# Exploring substitutions in a minibinder against a Mop domain-containing protein

Target, a Mop domain-containing protein: MAAHKASRRTVCKIWLEHEGRPLLGRGGADILEAIENEGSISGASKKLGMSYRYVWNYLERMRRILGRPVVRAFKGGKKGGGAELTELGKNLLREYRRMEAYVVGLLGDEEYWEAVGLRISARNTLKGIVKEVEKGEITAKVKVEVEAPTLVTALISREAVEELDIKVGDQVKAVIKATEVMIAKDDQ

Starting minibinder: EDIKPFLVIEQEVNISGPVKVPPLSLDGGSASVTFTLETDLNDPDFEEKAKELVDEVKSFNEKLDQ

Structure prediction before any mutation:
Amino acid sequence: MAAHKASRRTVCKIWLEHEGRPLLGRGGADILEAIENEGSISGASKKLGMSYRYVWNYLERMRRILGRPVVRAFKGGKKGGGAELTELGKNLLREYRRMEAYVVGLLGDEEYWEAVGLRISARNTLKGIVKEVEKGEITAKVKVEVEAPTLVTALISREAVEELDIKVGDQVKAVIKATEVMIAKDDQ
Amino acid sequence: EDIKPFLVIEQEVNISGPVKVPPLSLDGGSASVTFTLETDLNDPDFEEKAKELVDEVKSFNEKLDQ
């Protein structure tokens, strides 16, 4: 029998609806999170690589659907004001991320889904023991002693692999910005 | 107040050439098979439906790749 060929395309989408209307999905959650972290719509749009108009239109659509804003802008003397999430915006972001984590955990077998073509963001989990917590007014520094060995996945360009001549067995450093490290606990 | 979470999982498998893996039977040419779950995440049957989809997709692709 002659051989066959197959190719695959996979989609996994989570979204929230209000009164039967799509309210926000992953893009909306990313926008709200970036605004909370950056303190402005402009900063969030730059961080996400999205246009300011796209972000503003997204937020305005959410306001129209909900009848209330999810972001509050304020004027200030420093750098032309800023923006913050309303209590509703914070609750929506929290709910979306909770559902996202629930679905990912429930489906399991992340390696299988990647093998069949599901594009998901690579997330690295480094288990360890918290050794220090230093709280500031807004931020906190947390130091975690990581137990080795731990597999870390990097998504880098093919060109980078070729230029660095990366091969199995090479000694390399996985470099992560401190601001990109998140802390998660297994809740019970 | 009435915020409801939804999920869609979909895999489209595009196939060309002769193949006989249910539900697909081709003597030649090309076809696609699509597996879809769209559900309200508050559905009490969600976990069972999700596991059924995962098993079905996995079984089909394993047979297809043999």

Every structure and binding outcome here comes from a prediction, not a measurement.

## Step 1: I3N/Q11Y/K58W

I3N/Q11Y/K58W is predicted to be strongly deleterious, so the starting design remains the reference. There, binder I3 rests against target L16, H18 and L92, binder Q11 hydrogen-bonds to target T10, and binder K58 forms a salt bridge with target D109. The variant cannot be placed reliably. Losing a hydrophobic anchor and a charge pair could both matter, but their effects cannot be separated.

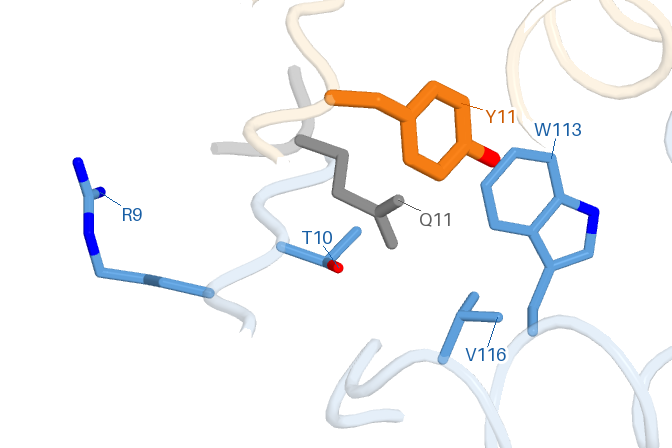
Q11Y laid onto the earlier pose, with the old side chain gray, the new one orange, and target R9, T10, W113 and V116 blue. Throughout, dashed lines are the polar contacts of just the one model drawn; the text goes by what most predictions agree on, which may be fewer bonds.

## Step 2: F6N/V8I

F6N/V8I is predicted to be neutral and is not kept. Both positions lie in the binder's first strand and retain their backbone hydrogen bonds to target W15 and K13. Binder N6 still touches target W15 and E17, while binder I8 adds packing against target K13. Backbone pairing does not directly involve side chains, which may explain the tolerance.

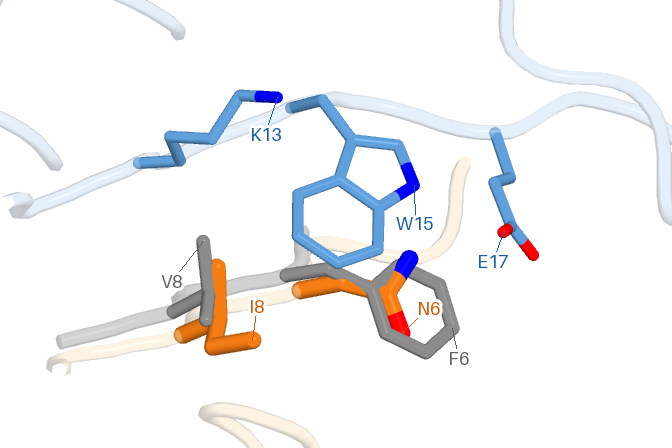
F6N/V8I beside target K13, W15 and E17.

## Step 3: E12F/L41F

The calculation strongly favors E12F/L41F, which becomes the reference. In the binder strand, position 12 gives up a salt bridge to target R9 but keeps the backbone bond, and its new ring lies against target R9, V11, E159, A160 and E163. Binder loop residue 41 moves from target M99 and V103 to N91, L92 and E95 as the pose shifts. Broader aromatic packing plausibly outweighs the lost charge pair, though either substitution could be responsible.

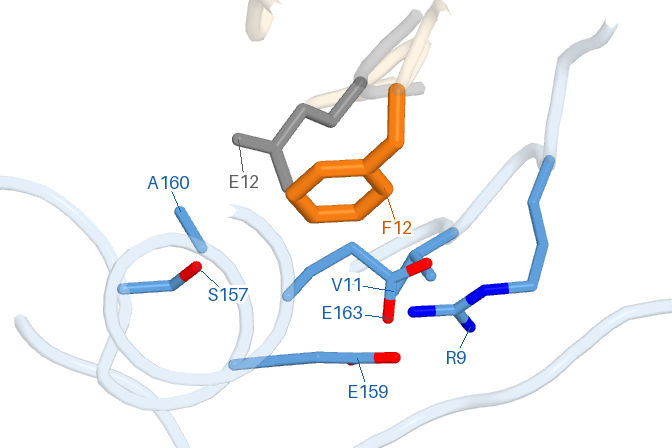
E12F, with the old binder laid onto the new pose, among target R9, V11, E159, A160 and E163.

## Step 4: F12Y/S32F

With F12Y/S32F, predicted affinity is essentially unchanged, and the reference stays. Binder Y12 keeps the backbone bond to target R9 but loses the ring's packing. Binder S32, in the fourth strand, only grazes target A160 and L164, and its replacement finds no lasting partner. The contacts do not explain why the lost packing is tolerated.

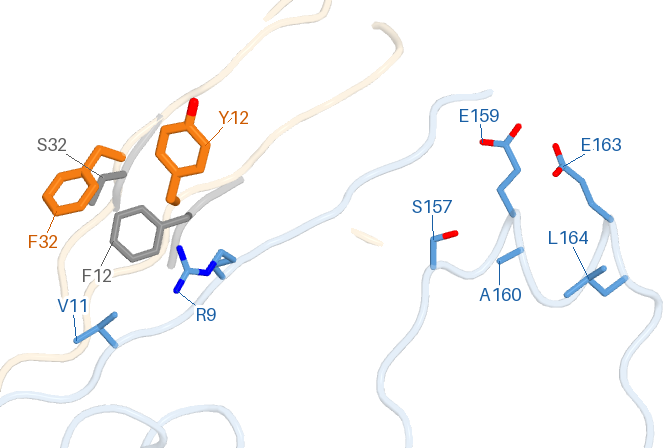
F12Y/S32F with target R9, V11, A160 and L164.

## Step 5: I9W/E10Y

I9W/E10Y is much less likely to bind, by the model, and is dropped. Binder W9 fits against target T10, C12 and L107, where isoleucine made only light contact. Next along the strand, binder Y10 gains packing on target V11 but loses glutamate's salt bridge to target K13 and hydrogen bond to target S157. The pose shifts, so the cost may come from accommodating tryptophan, from losing polar partners, or both.

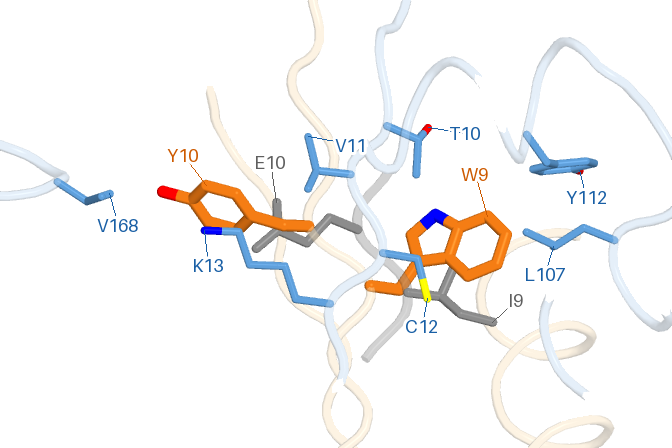
I9W/E10Y near target T10, V11, C12, K13 and L107.

## Step 6: V8E/Q11V

Predicted affinity is higher for V8E/Q11V, and both substitutions are carried forward. Binder E8 preserves the backbone bond to target K13 and the packing against target W15. Binder V11 trades glutamine's hydrogen bond and packing with target T10 for contact with target R8. Valine's preference for strands may help, as might an acid near target K13, although no new salt bridge appears.

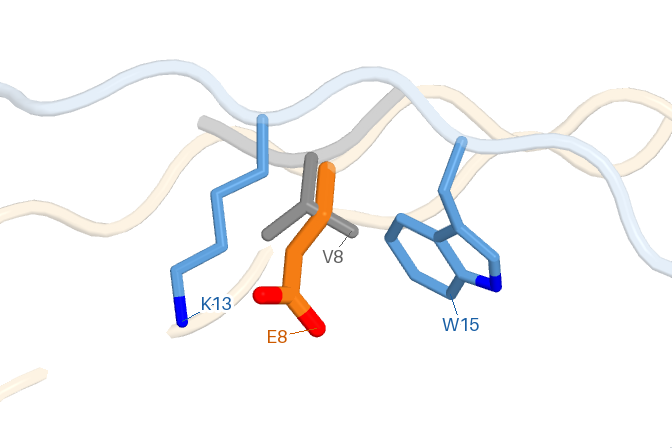
V8E next to target K13 and W15.

## Step 7: K4R/N61K

K4R/N61K is strongly disfavored by the calculation, leaving the reference in place. Binder R4 keeps both the positive charge and the strand's backbone bond to target E17. In the binder helix, N61 hydrogen-bonds to and packs against target R8, whereas lysine makes no consistent contact. That loss is the likelier cause, perhaps compounded by placing a positive charge near arginine.

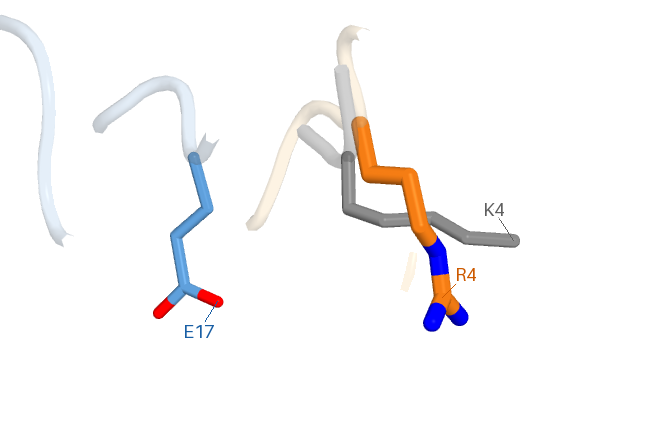
K4R opposite target E17.

## Step 8: F46M/E47L

Predicted affinity falls sharply with F46M/E47L, which is discarded. Binder helix residue F46 spans target M99, Y102 and V103, but methionine reaches only Y102. Binder position 47 moves from target Y102 to L106, and binder F41 loses target L92. A flexible side chain may cover this hydrophobic helix face less well than a phenyl ring.

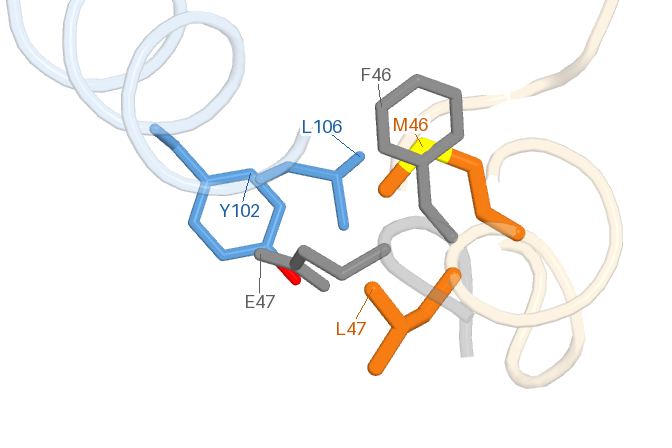
F46M/E47L by target Y102 and L106, with the old binder laid onto the new pose.

## Step 9: D2L/F46W

D2L/F46W is predicted to be highly deleterious and is not adopted. Binder loop residue D2 has a hydrogen bond to target H18 involving the backbone, while leucine merely brushes that region. Binder W46 contacts target Y102 and L106, giving up M99 and V103. Aromatic character alone may be insufficient at position 46, although the lost hydrogen bond confounds the comparison.

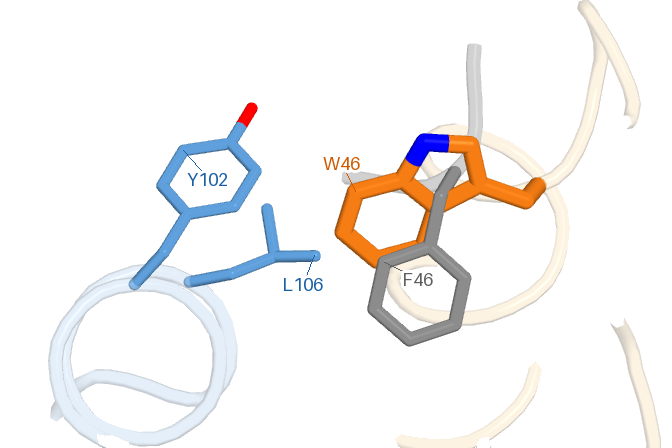
F46W by target Y102 and L106, with the old binder laid onto the new pose.

## Step 10: F6R/F46A

The calculation disfavors F6R/F46A, so the reference holds. Binder R6 adds a salt bridge to target E17, while binder A46 keeps target Y102 but loses M99 and V103. All three replacements of F46 share that loss, suggesting that this coverage matters. The penalty is smaller here, possibly because the new charge pair compensates, but differing companion substitutions prevent ranking the three residues.

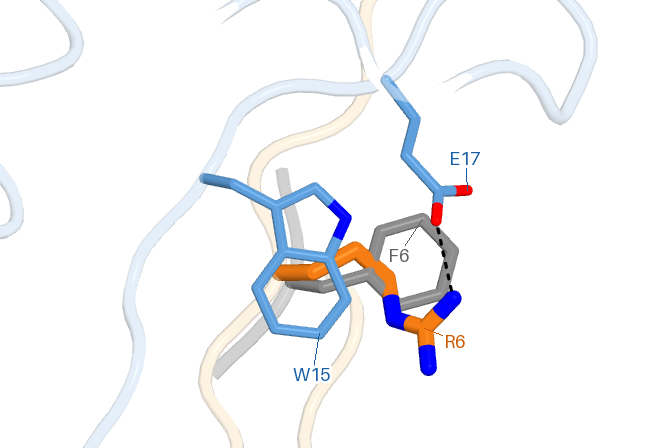
F6R alongside target W15 and E17.

## Step 11: D43F/Q66G

By the model, D43F/Q66G is far less likely to bind, and it is set aside. Binder loop residue D43 only skims target E95 and R98, whereas phenylalanine settles against target E95 and M99. Meanwhile binder I3, P5 and F41 lose target L92, L16 and N91, respectively. The binder's last residue has no stable contact in either form, so the new ring may be disturbing neighboring packing.

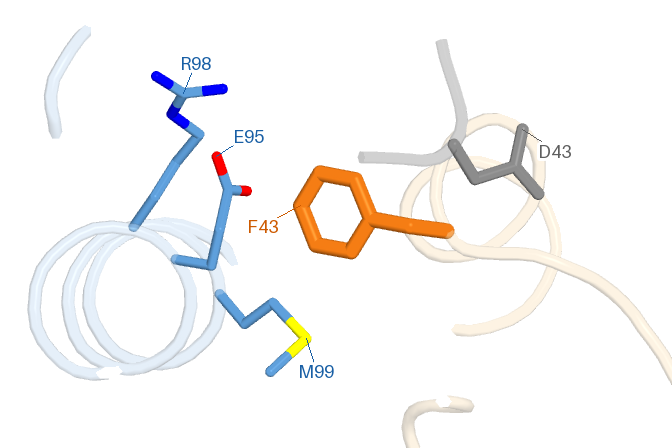
D43F near target E95, R98 and M99.

## Step 12: K4R/N42K

K4R/N42K has much lower predicted affinity and is not retained. Binder R4 again preserves the backbone bond to target E17. Binder loop residue 42 loses its backbone hydrogen bond with target E95, and binder P5, F41 and F46 lose target L16, N91 and V103, respectively. Asparagine may support a loop shape that positions the nearby rings.

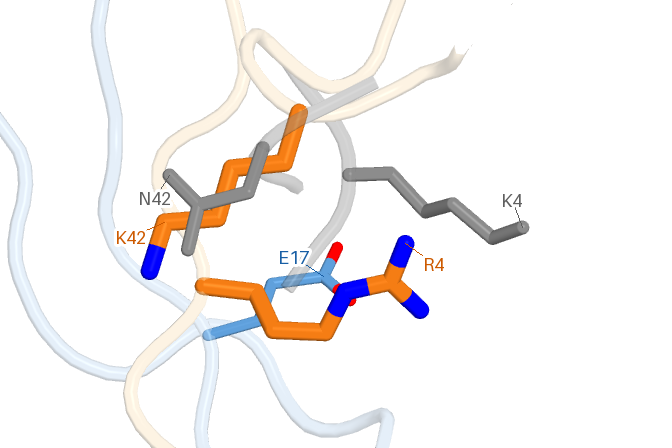
K4R/N42K with target E17, the old binder laid onto the new pose.

## Step 13: F12N/D43L/D65P

F12N/D43L/D65P is heavily disfavored by the calculation, and the reference is unchanged. Binder N12 loses packing against target V11. Binder L43 reaches target M99, accompanied by the same neighboring losses seen with F43. Binder P65 exchanges a salt bridge to target R8 for contacts with target H4 and A6, and proline could also distort the end of the helix. Any of these could contribute.

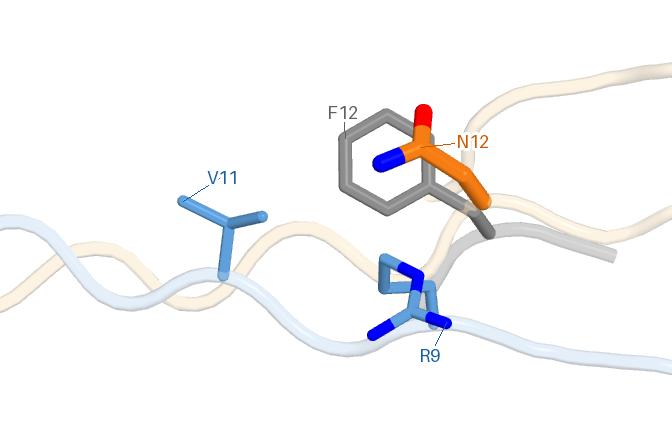
F12N beside target R9 and V11.

## Step 14: F12E/S16E/N61K

The model makes F12E/S16E/N61K much less likely to bind, so it is dropped. Binder E12 recovers its salt bridge to target R9 at the expense of packing on target V11. Binder loop residue E16 keeps backbone pairing with target K5 but lacks serine's additional hydrogen bond. In a shifted pose, binder K61 leaves target R8 for A6, V116, G117 and L118. The result fits steps 3 and 7 without isolating a cause.

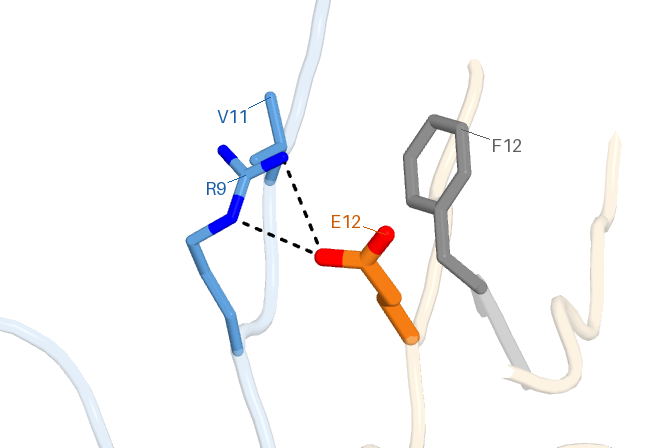
F12E beside target R9 and V11.

## Step 15: V11F/N14H

V11F/N14H is predicted to be strongly deleterious and goes no further. Binder F11 loses target R8 and scarcely reaches target T10, while binder H14 loses the backbone bond to target S7. The pose shifts, and binder D2 and S16 lose their hydrogen bonds to target H18 and K5. The larger side chains appear to disrupt pairing at both ends of the strand.

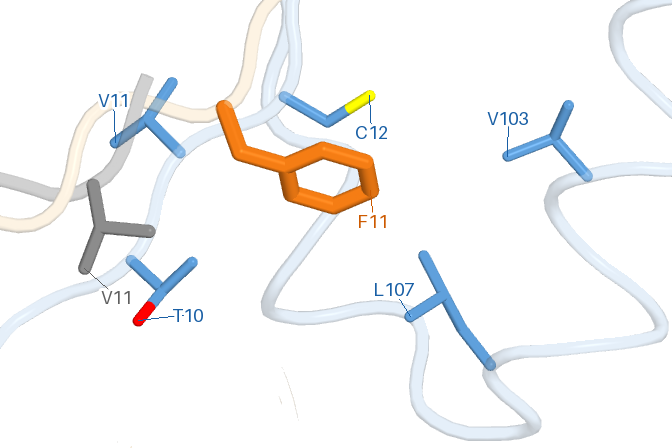
V11F among target T10, V11, C12, V103 and L107, with the old binder laid onto the new pose.

## Step 16: K4R/P5V/L7I

K4R/P5V/L7I is predicted to be beneficial and becomes the reference. Binder R4 still pairs with target E17, binder V5 retains target L16 and M99, and binder position 7 switches from target V103 to I14. Binder I9 and F41 gain target L107 and L16, though some contacts disappear, including binder N42's bond to target E95. Beta-branched valine and isoleucine plausibly make a more regular strand. K4R is tolerated here, which points toward its partners as the problem in steps 7 and 12.

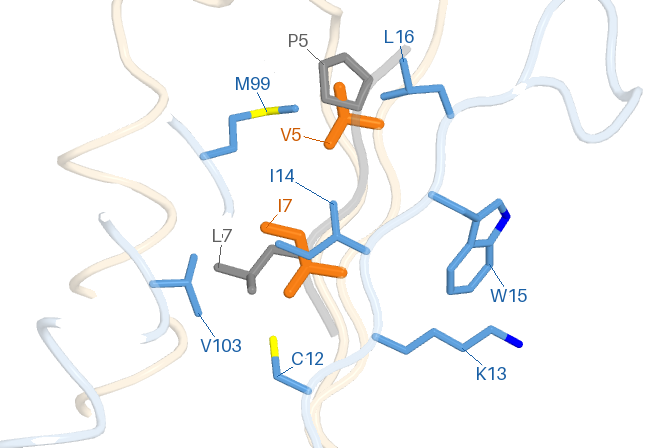
P5V/L7I facing target I14, L16, M99 and V103.

## Step 17: D2L/L64D

Predicted affinity is much lower with D2L/L64D, and neither substitution is kept. Binder L2 again loses the hydrogen bond to target H18. In the binder helix, D64 replaces packing against target R8 with a salt bridge, while binder K58 loses its own to target D109. The new charge pair apparently cannot offset these losses.

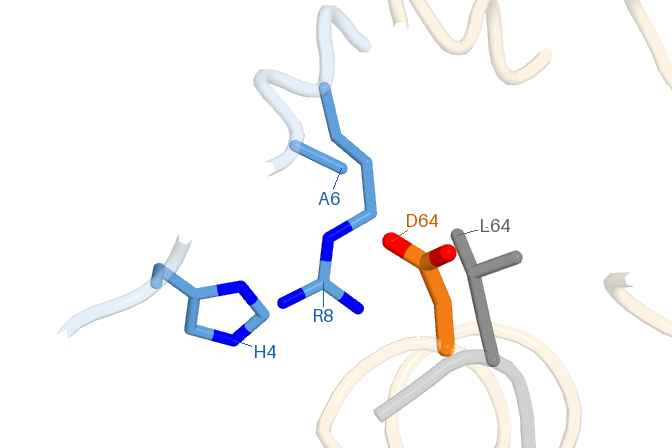
L64D near target H4, A6 and R8.

## The resulting design and what the target wants

The best design carries K4R/P5V/L7I/V8E/Q11V/E12F/L41F. The calculation strongly favors it over the start, and its interface is confidently predicted.

Final sequence: EDIRVFIEIEVFVNISGPVKVPPLSLDGGSASVTFTLETDFNDPDFEEKAKELVDEVKSFNEKLDQ

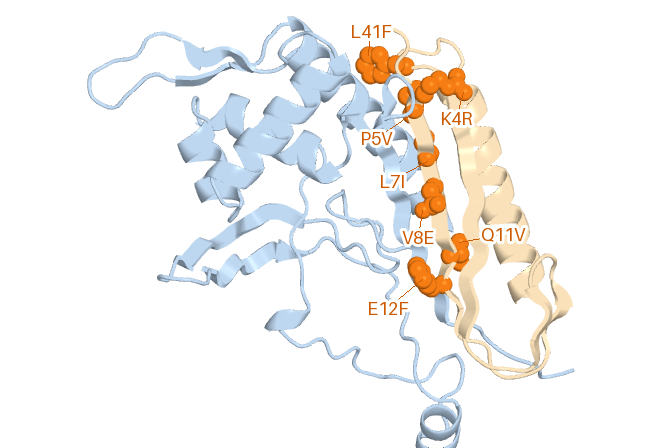
The final complex, with the target pale blue, the binder pale orange, and side chains that differ from the start as orange spheres.

The predictions favor a binder strand whose even positions from 4 to 14 pair, backbone to backbone, with the target strand running from E17 back to S7. Between them, valine or isoleucine at binder positions 5, 7, 9 and 11 suits the surface formed by target L16, M99, I14, C12, L107 and R8. Binder positions 6 and 8 tolerate some variety, while position 12 does best in designs with phenylalanine or tyrosine.

Against the target helices, the favored designs place binder F41 near target L92 and E95, and binder F46 over target M99 and Y102. They also keep binder D2 by target H18, binder K58 by target D109, and binder N61, L64 and D65 around target R8.

The predictions disfavor variants with bulky aromatics at binder positions 9 to 11, hydrophobic replacements of D2 or D43, lysine at 42 or 61, or a replacement of F46. Because the substitutions come in groups, these preferences are inferences. Overall, the calculation favors preserving strand pairing and fitted packing over adding a contact that displaces others.